# Shaping a minibinder against an endo-arabinase

The binder covers a mixed surface on an endo-arabinase from the Bacteroidota/Chlorobiota group, made of exposed strands, short helices and the loops between them. Hydrophobic side chains lie there among polar and charged groups.

Target sequence: MKWTASFFLILIINMASYSQKIDEAAVIKKLLEKESATWRAADSKGHAECWYIQPYSRILISTADGVTLDIPPTAMINTNPSSMGNGGFSVNTNYKMSINGNSAWVSHDEESTAKDGKKTFSYEIRLLEKIKGQWKLVGQSIHLYNPK

The starting design, an 84-residue helical minibinder: DEEATARRVILRLLQEVAKEYGKQTPEEFIKRARKIGGKIAEKLVRKLIKVAAKHDPDISEKSKLSPKIVDLLFAVFLNIFNLR

This is the structural model for those sequences.
Amino acid sequence: MKWTASFFLILIINMASYSQKIDEAAVIKKLLEKESATWRAADSKGHAECWYIQPYSRILISTADGVTLDIPPTAMINTNPSSMGNGGFSVNTNYKMSINGNSAWVSHDEESTAKDGKKTFSYEIRLLEKIKGQWKLVGQSIHLYNPK
Amino acid sequence: DEEATARRVILRLLQEVAKEYGKQTPEEFIKRARKIGGKIAEKLVRKLIKVAAKHDPDISEKSKLSPKIVDLLFAVFLNIFNLR
């Protein structure tokens, strides 16, 4: 009886310790991939869940031909399926992260391939905050470019 | 190239509409797009409005461009031009 109770306690402690190991960088990467995938899949609800719009939220896009867009950040949560879902996929590379408590900023490259095969390339900055234990996007800067 | 020019015109006009929520109608937005960017810009704006209106019964050519409608127009614009 005593040794069986000790065995279960050790097993429970090991399972709890194992489940508490969360790689914040991996969690953030999964959020960013979900946000991109839901945008392309016309999953407006799933896309909106990736965002937590704040008074300081900004979404800025610089096009390769030198135009800068200042996007209303509420456009990330006020969508419908017909306004989304161009299909295709993206690949994010060259991640760099600064994670400090409940705040993070991430840079990465993105190569996006549209449904028709057209490719676009960007350098991206993603701004995140952990809200009630969940990472959310609060800002984004997209810098489109034409590769050589 | 003509598409890129029309995209720039439409984007500038969208940002102006966003500064003055409730002051313009889709009909006025279409007319301004045609005047500045020609038939190509007009066709693109009509497409933006048509897609946004599919799931929002409040959008008509004579309704005001509310913040929700403007958000939908930006989402359609971003999608069409693969900007996100």

All structures and binding effects here are computed, not measured. Each candidate is compared with the working design, the best one so far. Target residues are marked as such, and all others belong to the binder.

## L72K, F74M, A75L and F77Y

Are L72K, F74M, A75L and F77Y tolerated without loss of affinity? No, predicted affinity falls sharply, and no reliable complex emerges. All sit in helix 4, where L72 rests on target T79, F74 on target I71 and P72, and F77 on target L69, while A75 only grazes the surface. Remodelling so much of this hydrophobic face may spoil its fit, but no single mutation can be blamed.

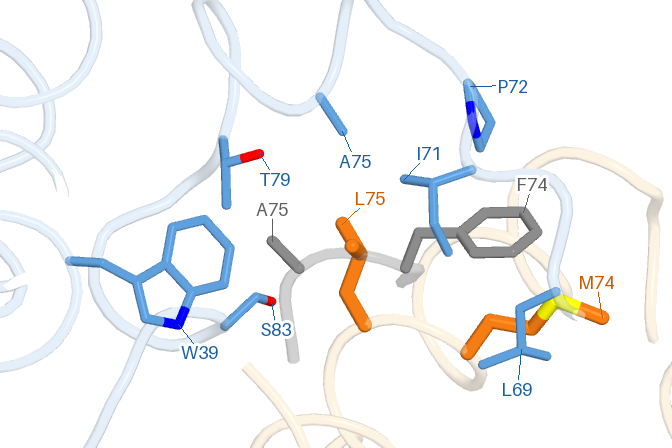
A75L and F74M near target W39, I71, P72 and T79, with old side chains gray, new ones orange and target residues blue. In every panel, a dashed line is a polar contact in that particular model; the description keeps to bonds found in a majority of the models.

## A75F and R84M

Is the A75F, R84M variant worth synthesizing for tighter binding? No, it is predicted to bind far worse, with no dependable pose. R84, the C-terminal residue, forms a salt bridge with target E35, hydrogen-bonds to target H47 and Q140, and lies against target W39, M76 and I142. Methionine cannot replace those polar bonds, and phenylalanine at 75 may also crowd the interface.

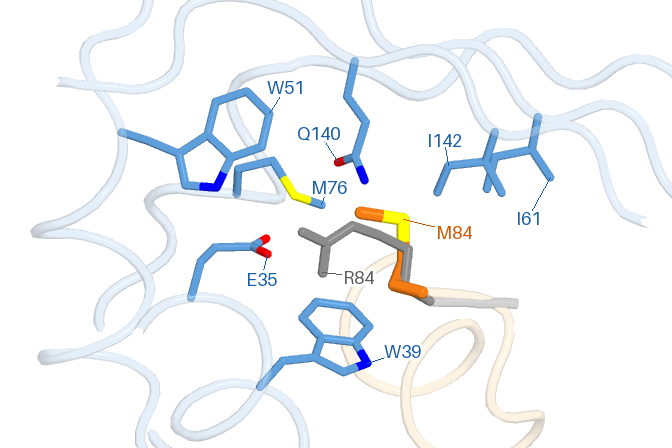
R84M among target E35, W39, M76, Q140 and I142.

## N79Q and R84Q

Do N79Q and R84Q sacrifice binding strength? Yes, heavily in the prediction, which leaves the binder's placement uncertain. N79, in helix 4, touches target M84 and hydrogen-bonds to the backbone of target N86, a bond that a longer amide might miss. Glutamine at 84 is polar but lacks arginine's reach and its charge for target E35.

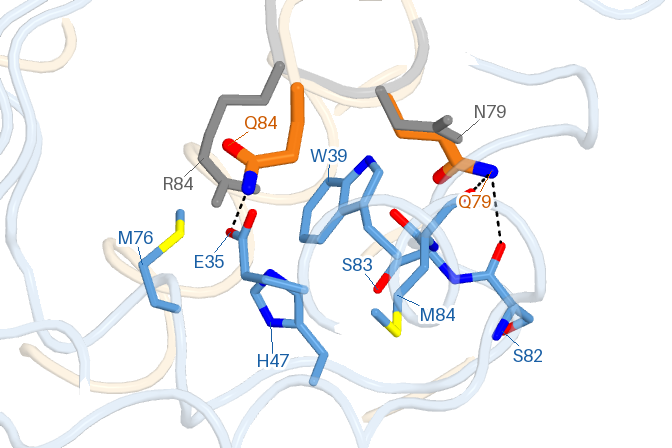
R84Q and N79Q near target E35, W39, H47 and M84.

## V51P, A52S, F74Y and A75E

Are V51P, A52S, F74Y and A75E tolerated? No, expected affinity drops steeply, and no convincing complex forms. V51 contacts target S82 and A52 skims target N80, both from helix 3, which proline could distort. In helix 4, the mutations bring a hydroxyl and a charge to a largely nonpolar face. Any of these could contribute.

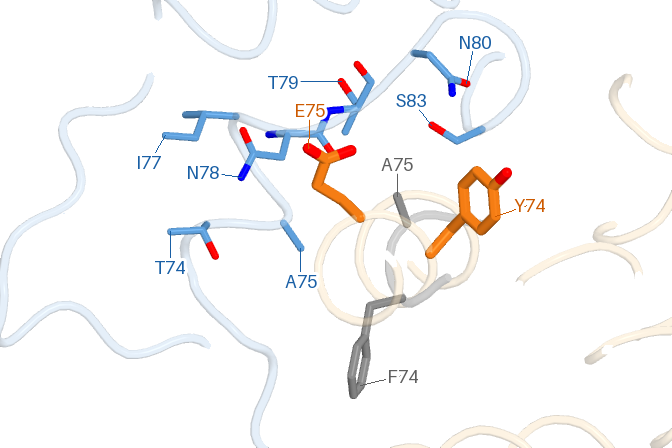
F74Y and A75E, laid onto the earlier design's pose, near target T74, A75, T79 and S83.

## R8Q and H55K

Is R8Q with H55K worth making? No, it probably binds worse, according to the prediction. In helix 1, Q8 still meets target V67 but loses arginine's salt bridge to target D65. In helix 3, flexible K55 only brushes the target, where histidine sits against target N80 and S82. D71 and L72 also lose contact with target N78 and T79, respectively, suggesting that the loosening spreads.

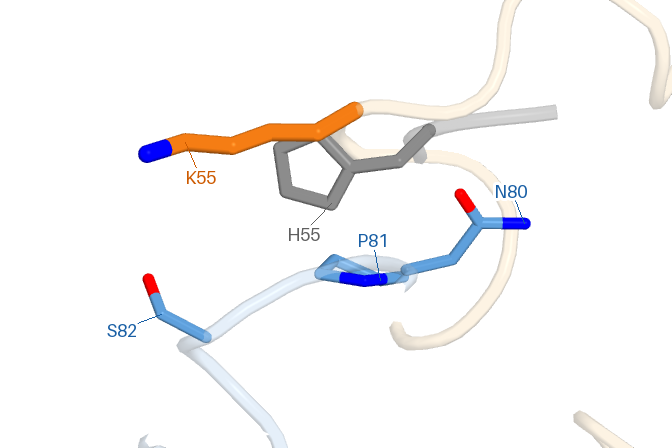
H55K beside target N80, P81 and S82.

## A4H and N82M

Do A4H and N82M cost binding strength? Yes, the predicted loss is large, with no trustworthy pose. A4, in helix 1, lies just within reach of target D65, and histidine may be too bulky there. N82, in the tail, hydrogen-bonds to target N86, a role that methionine's side chain is poorly suited to fill.

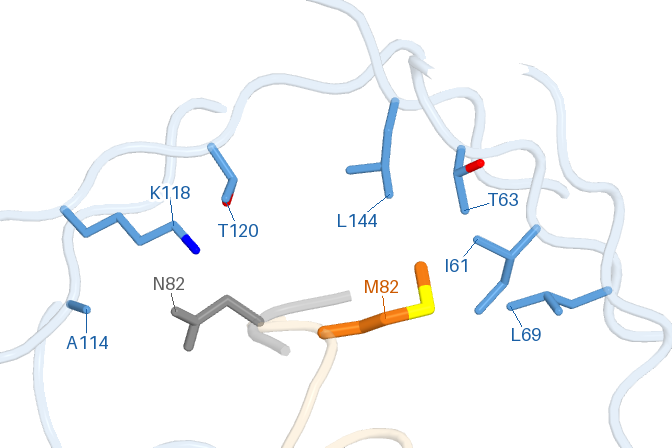
N82M with target I61, T63, K118, T120 and L144.

## R7K and N79T

Are R7K and N79T tolerated? Yes, and predicted affinity even improves, so this becomes the working design. K7, in helix 1, gives up the salt bridge to target D65. T79 stays against target M84 and shifts its hydrogen bond from the backbone of target N86 to that of target S83. H55 gains contact with target P81 and a bond to target S82, while R84 loses its backbone bond to target R40. Better seating on this stretch of the target may outweigh the losses.

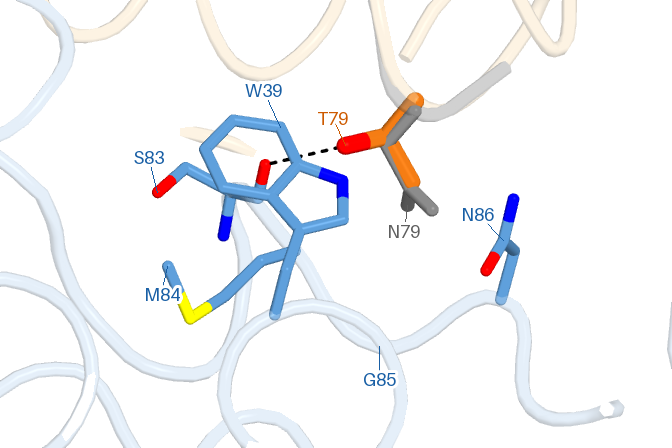
N79T beside target S83, M84, G85 and N86.

## R8Q, D56E, F74L and L83F

Is the variant with R8Q, D56E, F74L and L83F worth synthesizing? No, modelled binding is far worse, and the pose is unresolved. R8Q removes the charge facing target D65, and D56E lengthens a loop residue bonded to target N80. F74L takes the ring off target I71 and P72, while L83F adds bulk in the tail near target L144. Their effects cannot be separated.

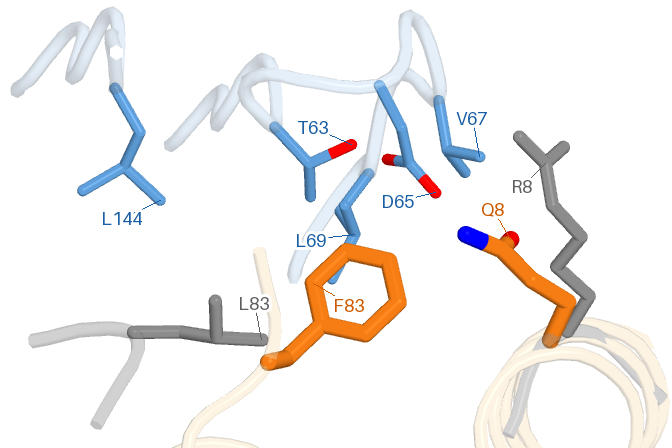
L83F and R8Q, laid onto the earlier design's pose, near target D65, V67, L69 and L144.

## H55I and D71E

Do H55I and D71E sacrifice strength? Yes, a great deal of predicted strength goes. I55 lies against target N80, S82 and S83 but cannot keep histidine's hydrogen bond to target S82. In helix 4, E71 keeps aspartate's bond to target T74 but loses its bond to target N78 and its close packing. Neighbouring L72 leaves target T79 and N80, so the pair may unseat this edge.

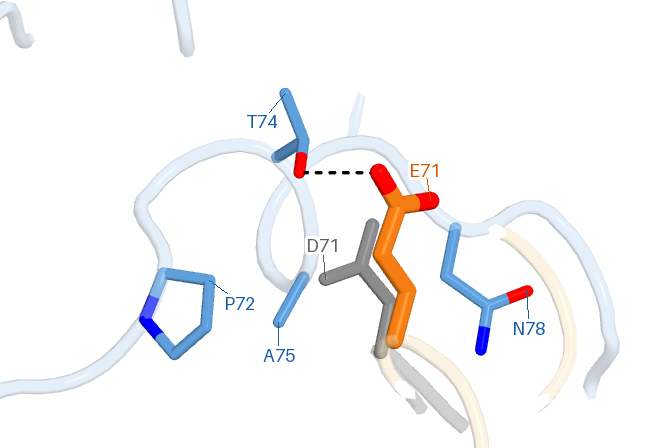
D71E near target P72, T74, A75 and N78.

## F77Y

Is F77Y tolerated on its own? Yes, computed affinity rises, and the mutation is carried forward. In the working design, F77 hardly reaches target L69, whereas tyrosine settles against it. V51 also regains a backbone hydrogen bond to target S82. The hydroxyl has no evident partner, so improved packing is the likelier explanation.

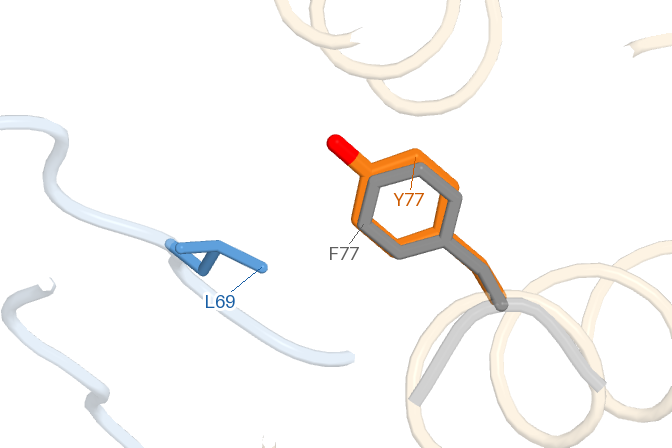
F77Y beside target L69.

## H55V

Is H55V worth making for tighter binding? No, it is expected to bind worse. Valine keeps contact with target N80 but not target P81. Although L78 gains contact with target W39, V51 and K54 lose interactions with target S82, and A52 loses its bond to target N80. In this setting, the smaller side chain seems to support helix 3 less well.

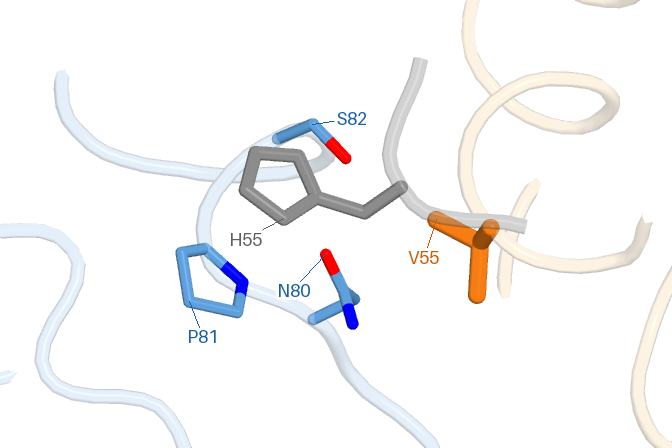
H55V near target N80, P81 and S82.

## L11A, K50R, H55V and T79K

Do L11A, K50R, H55V and T79K sacrifice binding strength? No, predicted strength improves, and all four enter the working design. A11 still touches target L69, R50 makes no lasting contact, and V55 again accompanies a looser helix 3. K79 lies along target S83 and bonds to the backbone of target G85, replacing threonine's bond to target S83. K7 now pairs with target D65, and R8 bonds to that residue's backbone. Perhaps the smaller A11 lets helix 1 approach more closely. Evidently a mutation that hurts alone can belong to a better combination.

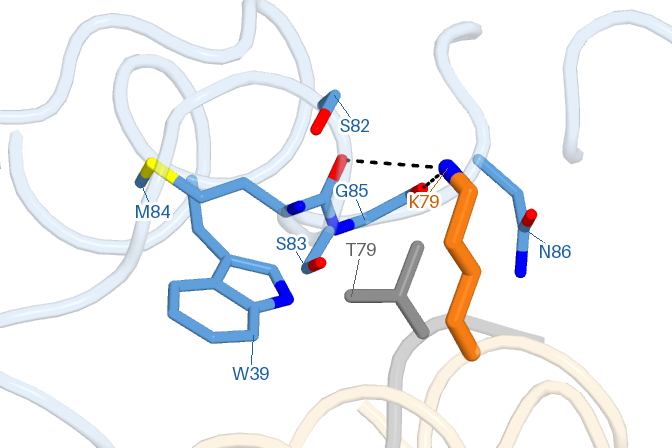
T79K among target S83, M84, G85 and N86.

## Y77D and L78R

Are Y77D and L78R tolerated? No, predicted affinity collapses, and no credible pose remains. Y77 covers target V67 and L69, and L78 meets target I71 and M76. Charged groups are costly to bury against such hydrophobic side chains, which plausibly explains the result.

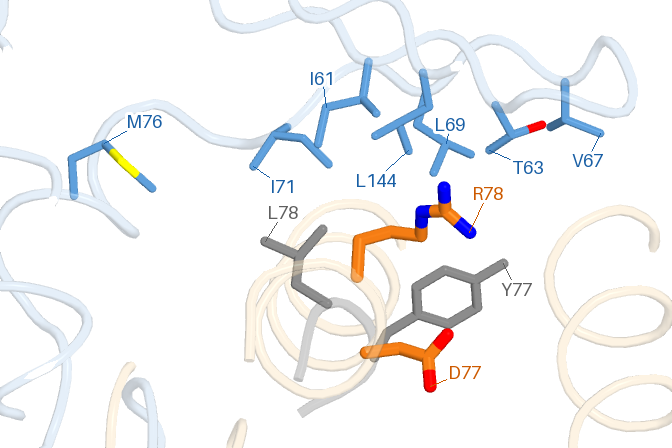
L78R and Y77D near target V67, L69, I71 and M76.

## Q15N and D71E

Is Q15N with D71E worth synthesizing? Yes, likely so: predicted binding improves, and both mutations are kept. In helix 1, the shorter N15 preserves the hydrogen bonds to the backbone of target T68 and D70 and adds packing on target D70. E71 reaches target N78 as well as target T74, and F74 extends onto target L69 and D70. D71E fares very differently alongside H55I, so its value may depend on the rest of the design.

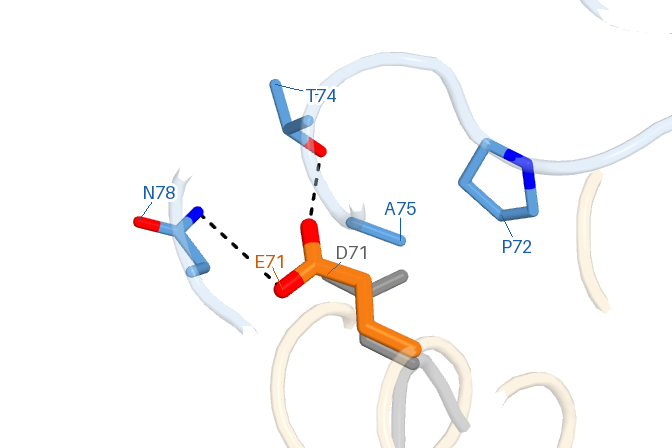
D71E with target P72, T74, A75 and N78.

## A75L and L78I

Do A75L and L78I cost binding strength? No, predicted strength is about the same, and the working design stays as it is. L75 fills space against target W39, A75, T79 and S83. I78 keeps leucine's contact with target I71 and adds target I61 and L69. The contacts do not explain why this extra packing brings no gain.

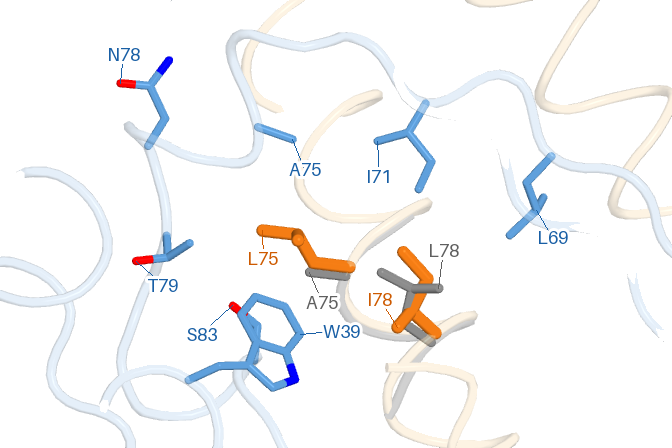
A75L and L78I among target W39, L69, I71, T79 and S83.

## R8A, E71D, Y77F and L83V

Are R8A, E71D, Y77F and L83V tolerated? No, modelled affinity is lower, so none is kept. A8 loses the bond to the backbone of target D65, and D71 no longer bonds to target N78. F77 retains tyrosine's packing, while V83 moves from target L144 to target I61. R84 loses contact with target H47, M76 and Q140, perhaps because its altered neighbour repositions the tail.

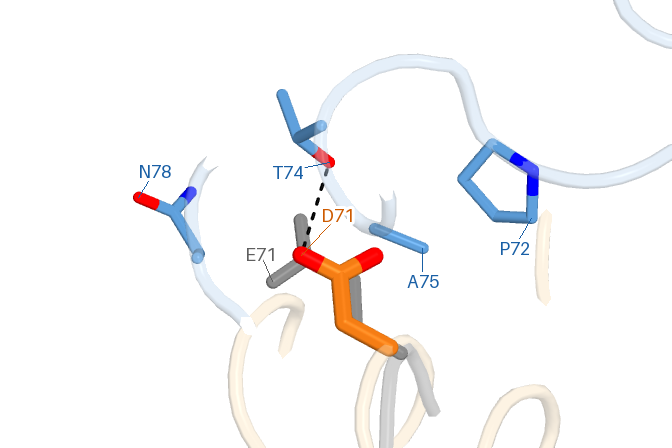
E71D beside target P72, T74, A75 and N78.

## What this target wants

The best design carries R7K, L11A, Q15N, K50R, H55V, D71E, F77Y and N79K. It is predicted to bind far better than the starting design, with a confidently modelled interface.

Its sequence: DEEATAKRVIARLLNEVAKEYGKQTPEEFIKRARKIGGKIAEKLVRKLIRVAAKVDPDISEKSKLSPKIVELLFAVYLKIFNLR

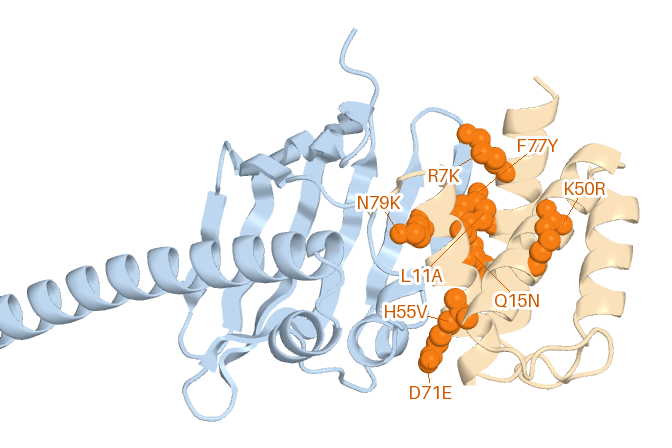
The whole final complex, with the target pale blue, the binder pale orange and side chains that differ from the start as orange spheres.

The predictions favor a hydrophobic centre on helix 4, with F74, Y77 and leucine or isoleucine at 78 covering target V67, L69, I71 and P72. Only F77Y is shown to help on its own. Around this centre they favor K7 and R8 near target D65, a small residue at 11, an amide at 15 for the target's strand backbone, and an acid at 71 for target T74 and N78. K79 and N82 hold the loop around target N86, and R84 combines charge, hydrogen bonds and packing near target E35 and W39.

The predictions argue against putting charges into the hydrophobic centre or replacing F74, R8 or R84, although these changes appear only in combinations. Mutations at 55 and 71 need checking in each new background, and added contacts alone do not ensure tighter predicted binding.